A phenylalanine on a surface loop of the tryptophan synthase alpha chain marked the site examined here. The same face of the target carried helical leucines, a group of tyrosines and several charged side chains. The binder was a helical miniprotein of 69 residues.

Target sequence: MTTRIDRRMAKLKTEGRPALVTYFMGGDPDYDTSLSIMKALPGAGSDIIELGMPFSDPMADGPAIQAAGLRALKGGQTLVKTLKMASEFRAGDNETPIVLMGYYNPIYIYGVDRFLKDALASGIDGLIVVDLPPEMDEELCIPALKAGINFIRLATPTTDDKRLPKVLQNTSGFVYYVSMTGITGSALADTGKVAAAVNRIKGHTDLPVCVGFGVKTAEQARVIGANADGVVVGTAIVNAVANVLGPKGEKTADPAEAVATLVSGLAQGVRSARLAAAE

Starting binder: SEEVRKQLEDDAESLEMLADILEGIYENVVETVREGDDDQAKFFAEKFGNVLFVYNKVLAKFNREAEEL

Predicted structure:
Amino acid sequence: MTTRIDRRMAKLKTEGRPALVTYFMGGDPDYDTSLSIMKALPGAGSDIIELGMPFSDPMADGPAIQAAGLRALKGGQTLVKTLKMASEFRAGDNETPIVLMGYYNPIYIYGVDRFLKDALASGIDGLIVVDLPPEMDEELCIPALKAGINFIRLATPTTDDKRLPKVLQNTSGFVYYVSMTGITGSALADTGKVAAAVNRIKGHTDLPVCVGFGVKTAEQARVIGANADGVVVGTAIVNAVANVLGPKGEKTADPAEAVATLVSGLAQGVRSARLAAAE
Amino acid sequence: SEEVRKQLEDDAESLEMLADILEGIYENVVETVREGDDDQAKFFAEKFGNVLFVYNKVLAKFNREAEEL
């Protein structure tokens, strides 16, 4: 079964440009506001939406994402509401891929078979479940693949050549390469390391490789995009939301507009990354 | 059997990775408790529990494999 993720990555390969993958925390700062953020992402230039649920990102566990998760939890965000949010998004957009990012325990409590059925019905195309290793693929990964949902695996600088085939064995959609350090703002200095890491992973798979290196500017997006099949942006988007919230969480400006402005700039950077190479 | 030994080695590697993650979360619990941030401490404690759940499932798999030797 070909997912929206598979079709989007194939389309972008034909167009000769990398994807812009945008992460946001479902329910941050509240359900209705985060839904308006989600709806603004495709028009701003996002190619793939990563919909986070609270406790979704131990690998990029900086203060910004921690605070976003806490705001969402205080607002009552749950896995059920997160699937509802995807379903509401699908009422107006049946093309933009959605990746759900989270932890296994809430999915296990939901019931894996029930979760996969409801996730498909809600329009989820792929899963990133950060705490499930490939040794536990019978728990969720294999049932997800049988249901027609991509299972996207993280690789880090410490995932060596002996481990990498195991990590990639049941991976689908794309490989998410994440900086081990969780560093934001210095991705440009490590451009050669990014290219080397992507080339190493591509020695083991034909899957697209999307890179998360703390990108926050159009120039950073352009430079990283030149060396990867996609650029993943998370902390900058979460910060754009936080920067328009007051001390009590009151909105001082429109979070969806703030995010759309940021993402539009990043999209211009990504789209300029490979212009000459595409021809 | 050699297949079971390879499975044990793979599961041990996975347990080591999960233990590293748990240690990092525990350090965050300690830091936030020292700072008196009860909401953040609770957040990290729940995160620890989520990862510990998976750790225990892998450990159970490891133990079943060890009994097969």

Every structure below, and every gain, loss or tie, was computed rather than measured. Each trial made one substitution in the parent, meaning the best design up to that point. The first parent was the starting binder, which the model could not place reliably on the target.

Trial 1, N50F in the binder's second helix, came out behind in the prediction. A small amide able to form hydrogen bonds gave way to a large aromatic ring. Neither version had a dependable placement, so contacts could not explain the loss.

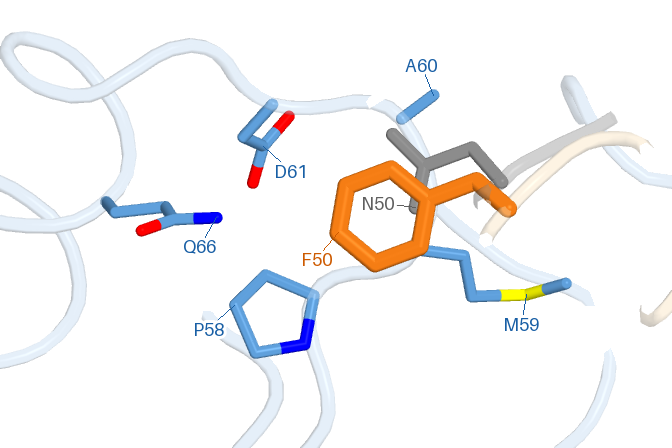
N50F with the parent overlaid on the new pose, showing the old side chain in gray, the new in orange, and target Pro58, Met59, Ala60, Asp61 and Gln66 in blue. Each close-up shows one of several predicted models, with close polar atoms joined by dashes; the text goes by what most predictions agree on, which may be fewer bonds.

Trial 2 made V54R, one turn further along that helix, and was predicted to be harmful. Arginine put a long, positively charged chain where a compact hydrophobic one had been. The docking stayed uncertain, and no salt bridge could be assigned to it.

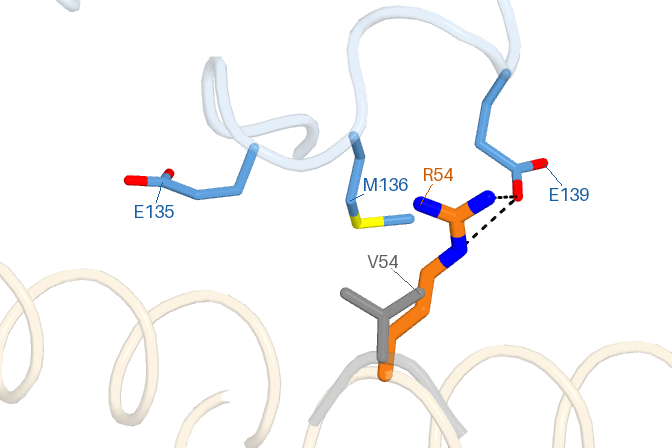
V54R with the parent overlaid, beside target Glu135, Met136 and Glu139.

With K57Y in trial 3, the design was less likely to bind, by the model. The second helix traded a flexible, charged side chain for a neutral ring. Lacking a reliable complex, the comparison could not separate the lost charge from the added bulk.

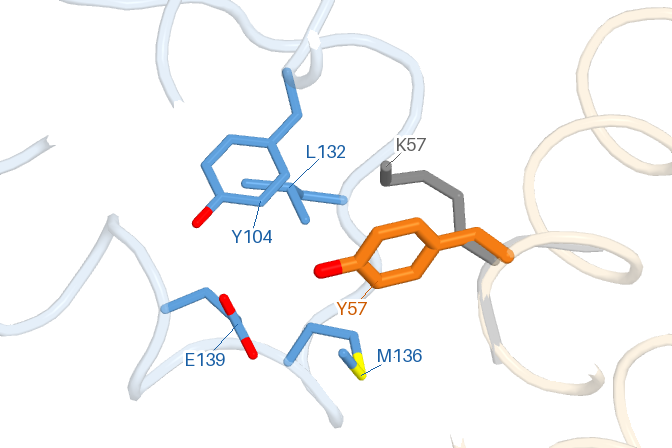
K57Y with the parent overlaid, beside target Tyr104, Leu132, Met136 and Glu139.

Trial 4, V54H, came out behind the parent, again without trustworthy contacts. Histidine and arginine are both larger and more polar than valine, so the pair of results suggested that binder position 54 preferred something compact and nonpolar.

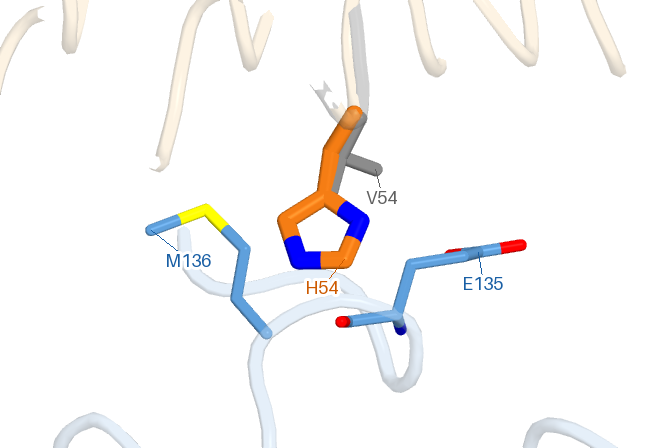
V54H with the parent overlaid, beside target Glu135 and Met136.

In trial 5, N50Q was predicted to be harmless, though no improvement. Glutamine kept the amide and extended it by one carbon. Unlike the parent, this variant had a credible placement, with binder Gln50 resting against target Phe55, Asn105 and Pro106. Those contacts brought no overall advantage, and the substitution was not kept.

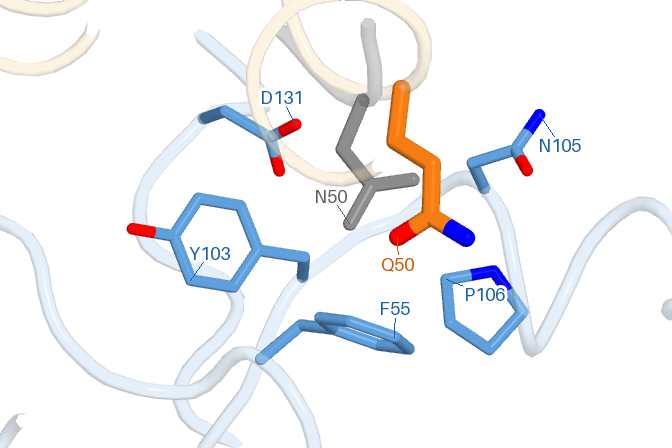
N50Q among target Phe55, Tyr103, Asn105, Pro106 and Asp131.

Trial 6 introduced N50R and fell behind in the prediction. Arginine can donate hydrogen bonds, as asparagine does, but it is much longer and carries a charge. The model found no firm arrangement in which to judge either difference.

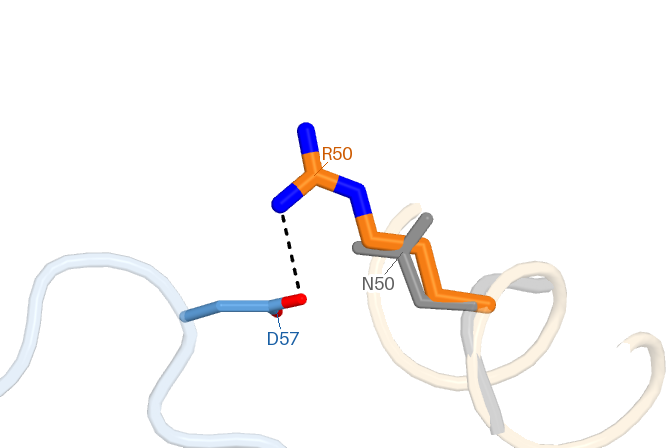
N50R with the parent overlaid, beside target Asp57.

N50I, in trial 7, was predicted to be harmful. The branched hydrocarbon left the binder's placement unresolved. Among the replacements at this position only glutamine had held level, which hinted that a neutral amide suited it better than a hydrophobic or positive group.

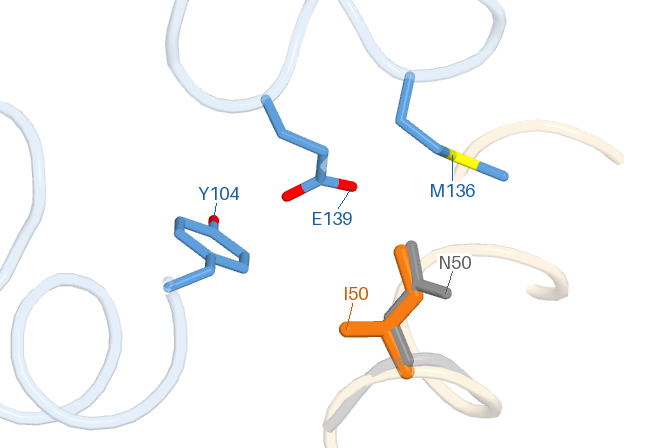
N50I with the parent overlaid, beside target Tyr104, Met136 and Glu139.

Trial 8, F53S, made binding less likely, by the model. Serine left a small hydroxyl group where the second helix had presented a broad ring. Loss of nonpolar surface was a plausible cause, although neither design offered reliable contacts to confirm it.

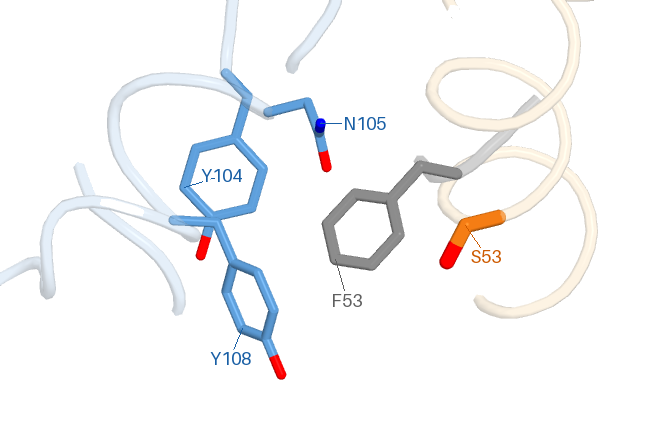
F53S beside target Tyr104, Asn105 and Tyr108.

F53T came out behind in trial 9. Threonine has one more methyl group than serine, but it is still far smaller than phenylalanine and is less favorable in a helix. Its position against the target remained uncertain.

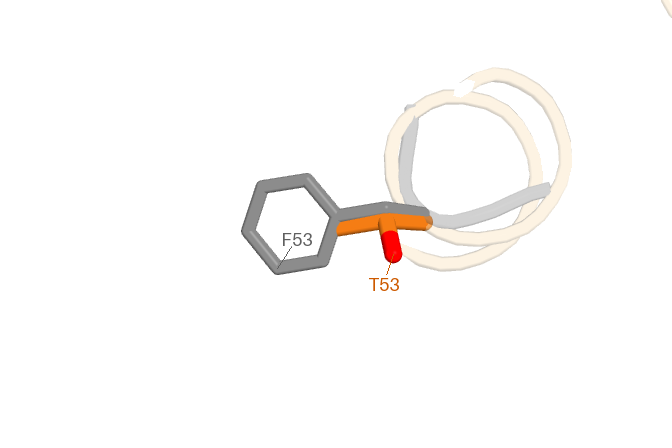
F53T with the parent overlaid and no target residue near enough to draw.

Trial 10 made F53K, which the model judged harmful. No dependable complex emerged. Lysine generally sits well in helices, so poor helix formation seemed unlikely to account for all the losses at this position.

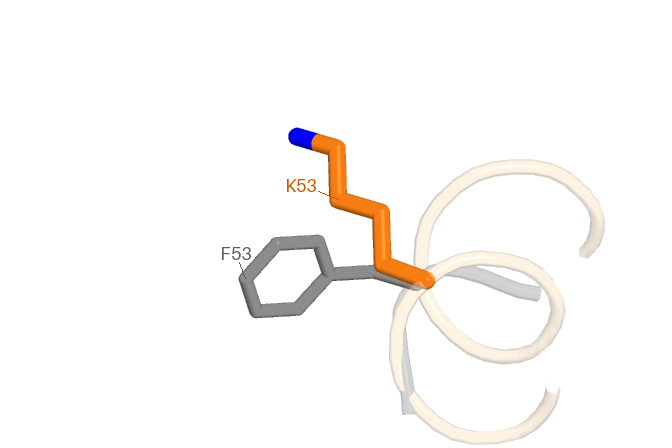
F53K with the parent overlaid, without any target residue in drawing range.

In trial 11, Q40F came out behind in the prediction. It replaced a polar side chain early in the second helix with an aromatic one. The docking was unsettled both before and after, leaving the result unexplained.

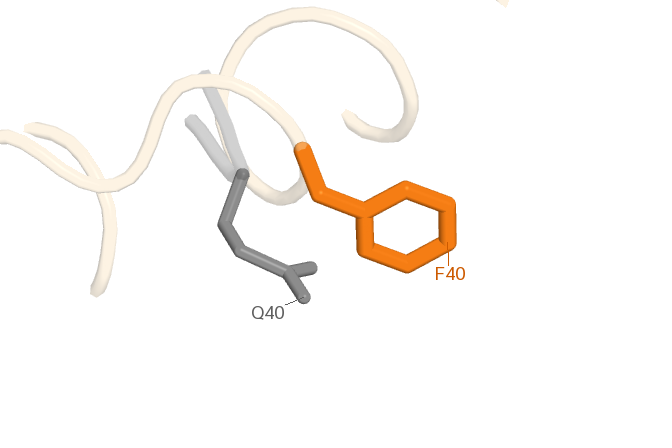
Q40F with the parent overlaid and no target residue close enough to appear.

Trial 12, F53R, left the design less likely to bind, by the model, and still without a secure placement. Small polar and long basic residues had now all lost to binder Phe53, suggesting that its hydrophobic ring mattered. The starting binder remained the parent.

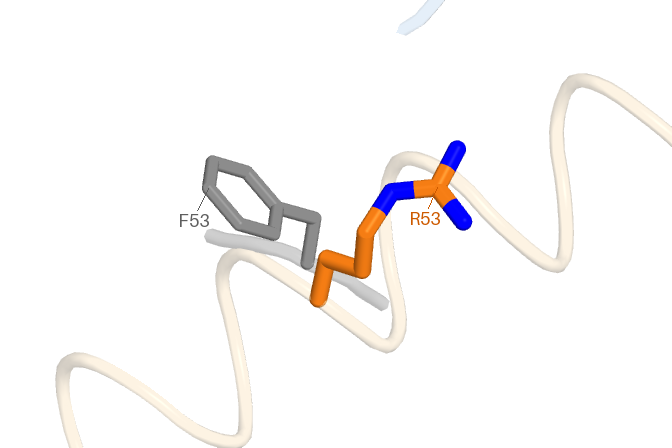
F53R with the parent overlaid, the target's residues lying too far off to draw.

Trial 13 made S14V in the first helix and came out far ahead in the prediction. Where the parent had no settled position, the variant docked convincingly, with binder Val14 against target Pro133 and Glu135. Valine's methyl groups probably suited the proline ring and the carbon portion of the glutamate better than a serine hydroxyl did. That small nonpolar contact may have helped fix the orientation of the whole binder. The S14V design became the parent.

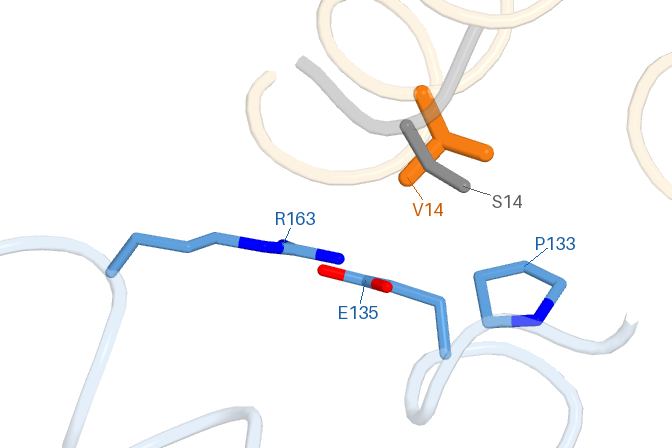
S14V beside target Pro133, Glu135 and Arg163.

Q40W, added in trial 14, was predicted to be helpful. Binder Gln40 had only grazed target Gln66 and Leu70, whereas Trp40 lay against Gln66, Ala67 and Leu70. Binder Phe43 also gained a contact with target Leu70. The broad indole appeared to cover a stretch of target helix that glutamine had left mostly open. Phenylalanine had lost here earlier, but in a parent without Val14, so the two rings were never compared on equal terms. The new parent carried both S14V and Q40W.

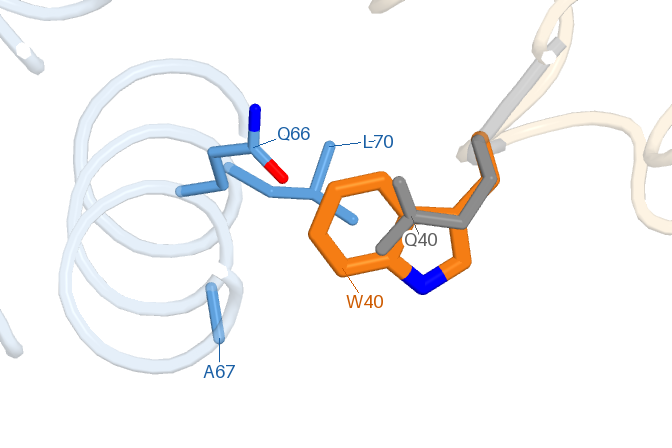
Q40W beside target Gln66, Ala67 and Leu70.

Trial 15, L18H in the first helix, came out level with the parent. Binder Leu18 had made no consistent contact with the target, while His18 formed a hydrogen bond to the backbone of target Asp131 and touched Pro133. The cost of taking a polar group out of water may have offset the new bond. Leu18 was retained.

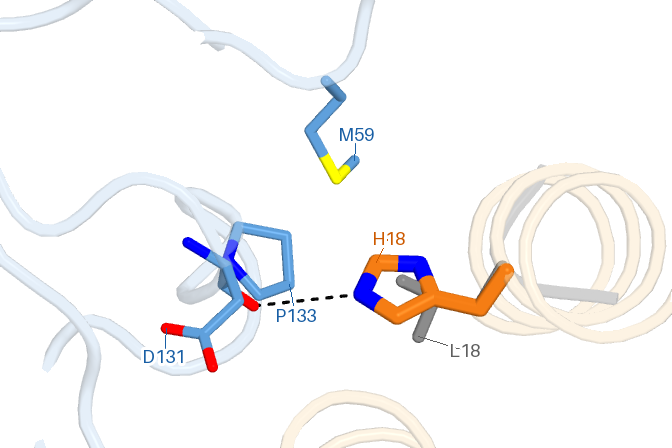
L18H beside target Met59, Asp131 and Pro133.

In trial 16, F43Y left the design about as likely to bind, by the model. Either ring on the second helix nestled among target Phe55, Gln66, Leu70 and Leu73, so the added hydroxyl seemed to be tolerated without contributing much. Elsewhere, the salt bridge from binder Glu13 to target Lys162 disappeared, with no evident net cost. The parent kept Phe43.

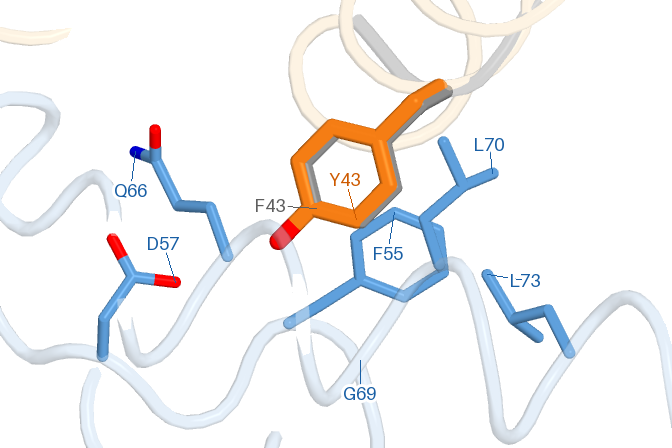
F43Y among target Phe55, Asp57, Gln66, Gly69, Leu70 and Leu73.

Trial 17, K57Q, came out far behind in the prediction. Binder Lys57 had lain against target Tyr104 and Tyr108 and formed a salt bridge with Glu139. With the shorter, neutral glutamine, the model could no longer place the binder reliably. Together with the earlier loss for tyrosine, this suggested that the position needed a positive charge on a chain long enough to reach the acid. The substitution was discarded.

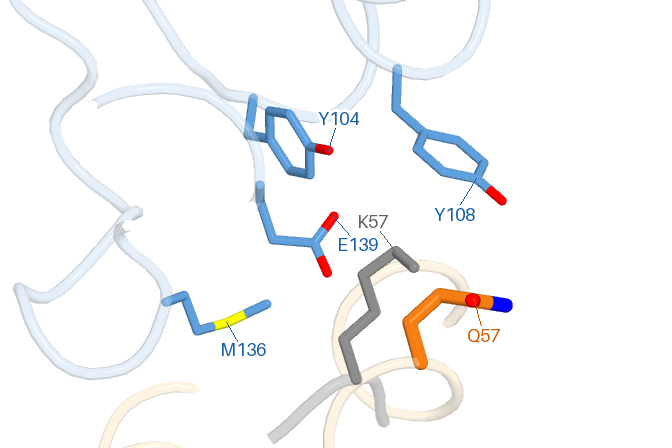
K57Q beside target Tyr104, Tyr108, Met136 and Glu139.

The best design overall was the one from trial 14, carrying S14V and Q40W. It finished far ahead of the starting binder in the prediction, with a confidently modelled interface.

Final binder: SEEVRKQLEDDAEVLEMLADILEGIYENVVETVREGDDDWAKFFAEKFGNVLFVYNKVLAKFNREAEEL

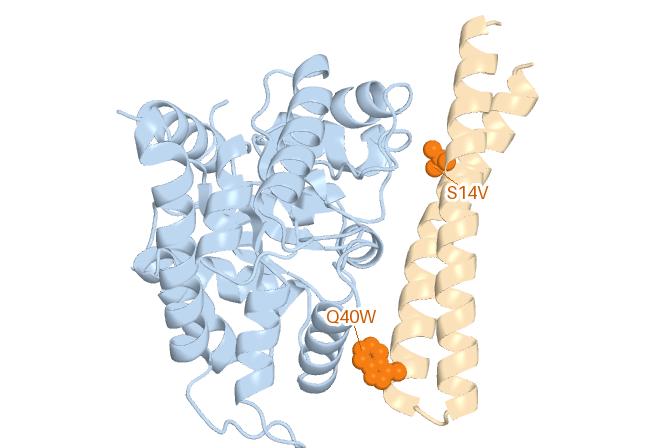
The whole final complex, with the target in pale blue, the binder in pale orange and the side chains from S14V and Q40W as orange spheres.

The predictions favored nonpolar contacts from both binder helices. On the first, valine at position 14 met the target loop at Pro133 and Glu135 and gave the largest gain. On the second, tryptophan at 40 and either phenylalanine or tyrosine at 43 covered the target helix around Leu70, with residue 43 also reaching the loop phenylalanine, Phe55. Binder Asp39 and Lys47 paired with target Lys74 and Asp57 nearby, although neither was varied.

Further along, the model preferred a neutral amide at binder position 50, where asparagine hydrogen-bonded to target Asn105. It also favored phenylalanine at 53 against target Tyr104, Asn105 and Tyr108, compact valine at 54 against Tyr104 and Asp131, and lysine at 57 opposite Glu139. The clearest thing to avoid was a neutral replacement for that lysine. Hydrophobic or basic residues at 50, polar or basic ones at 53, and larger polar ones at 54 were also disfavored, though that evidence came from designs whose placement was uncertain.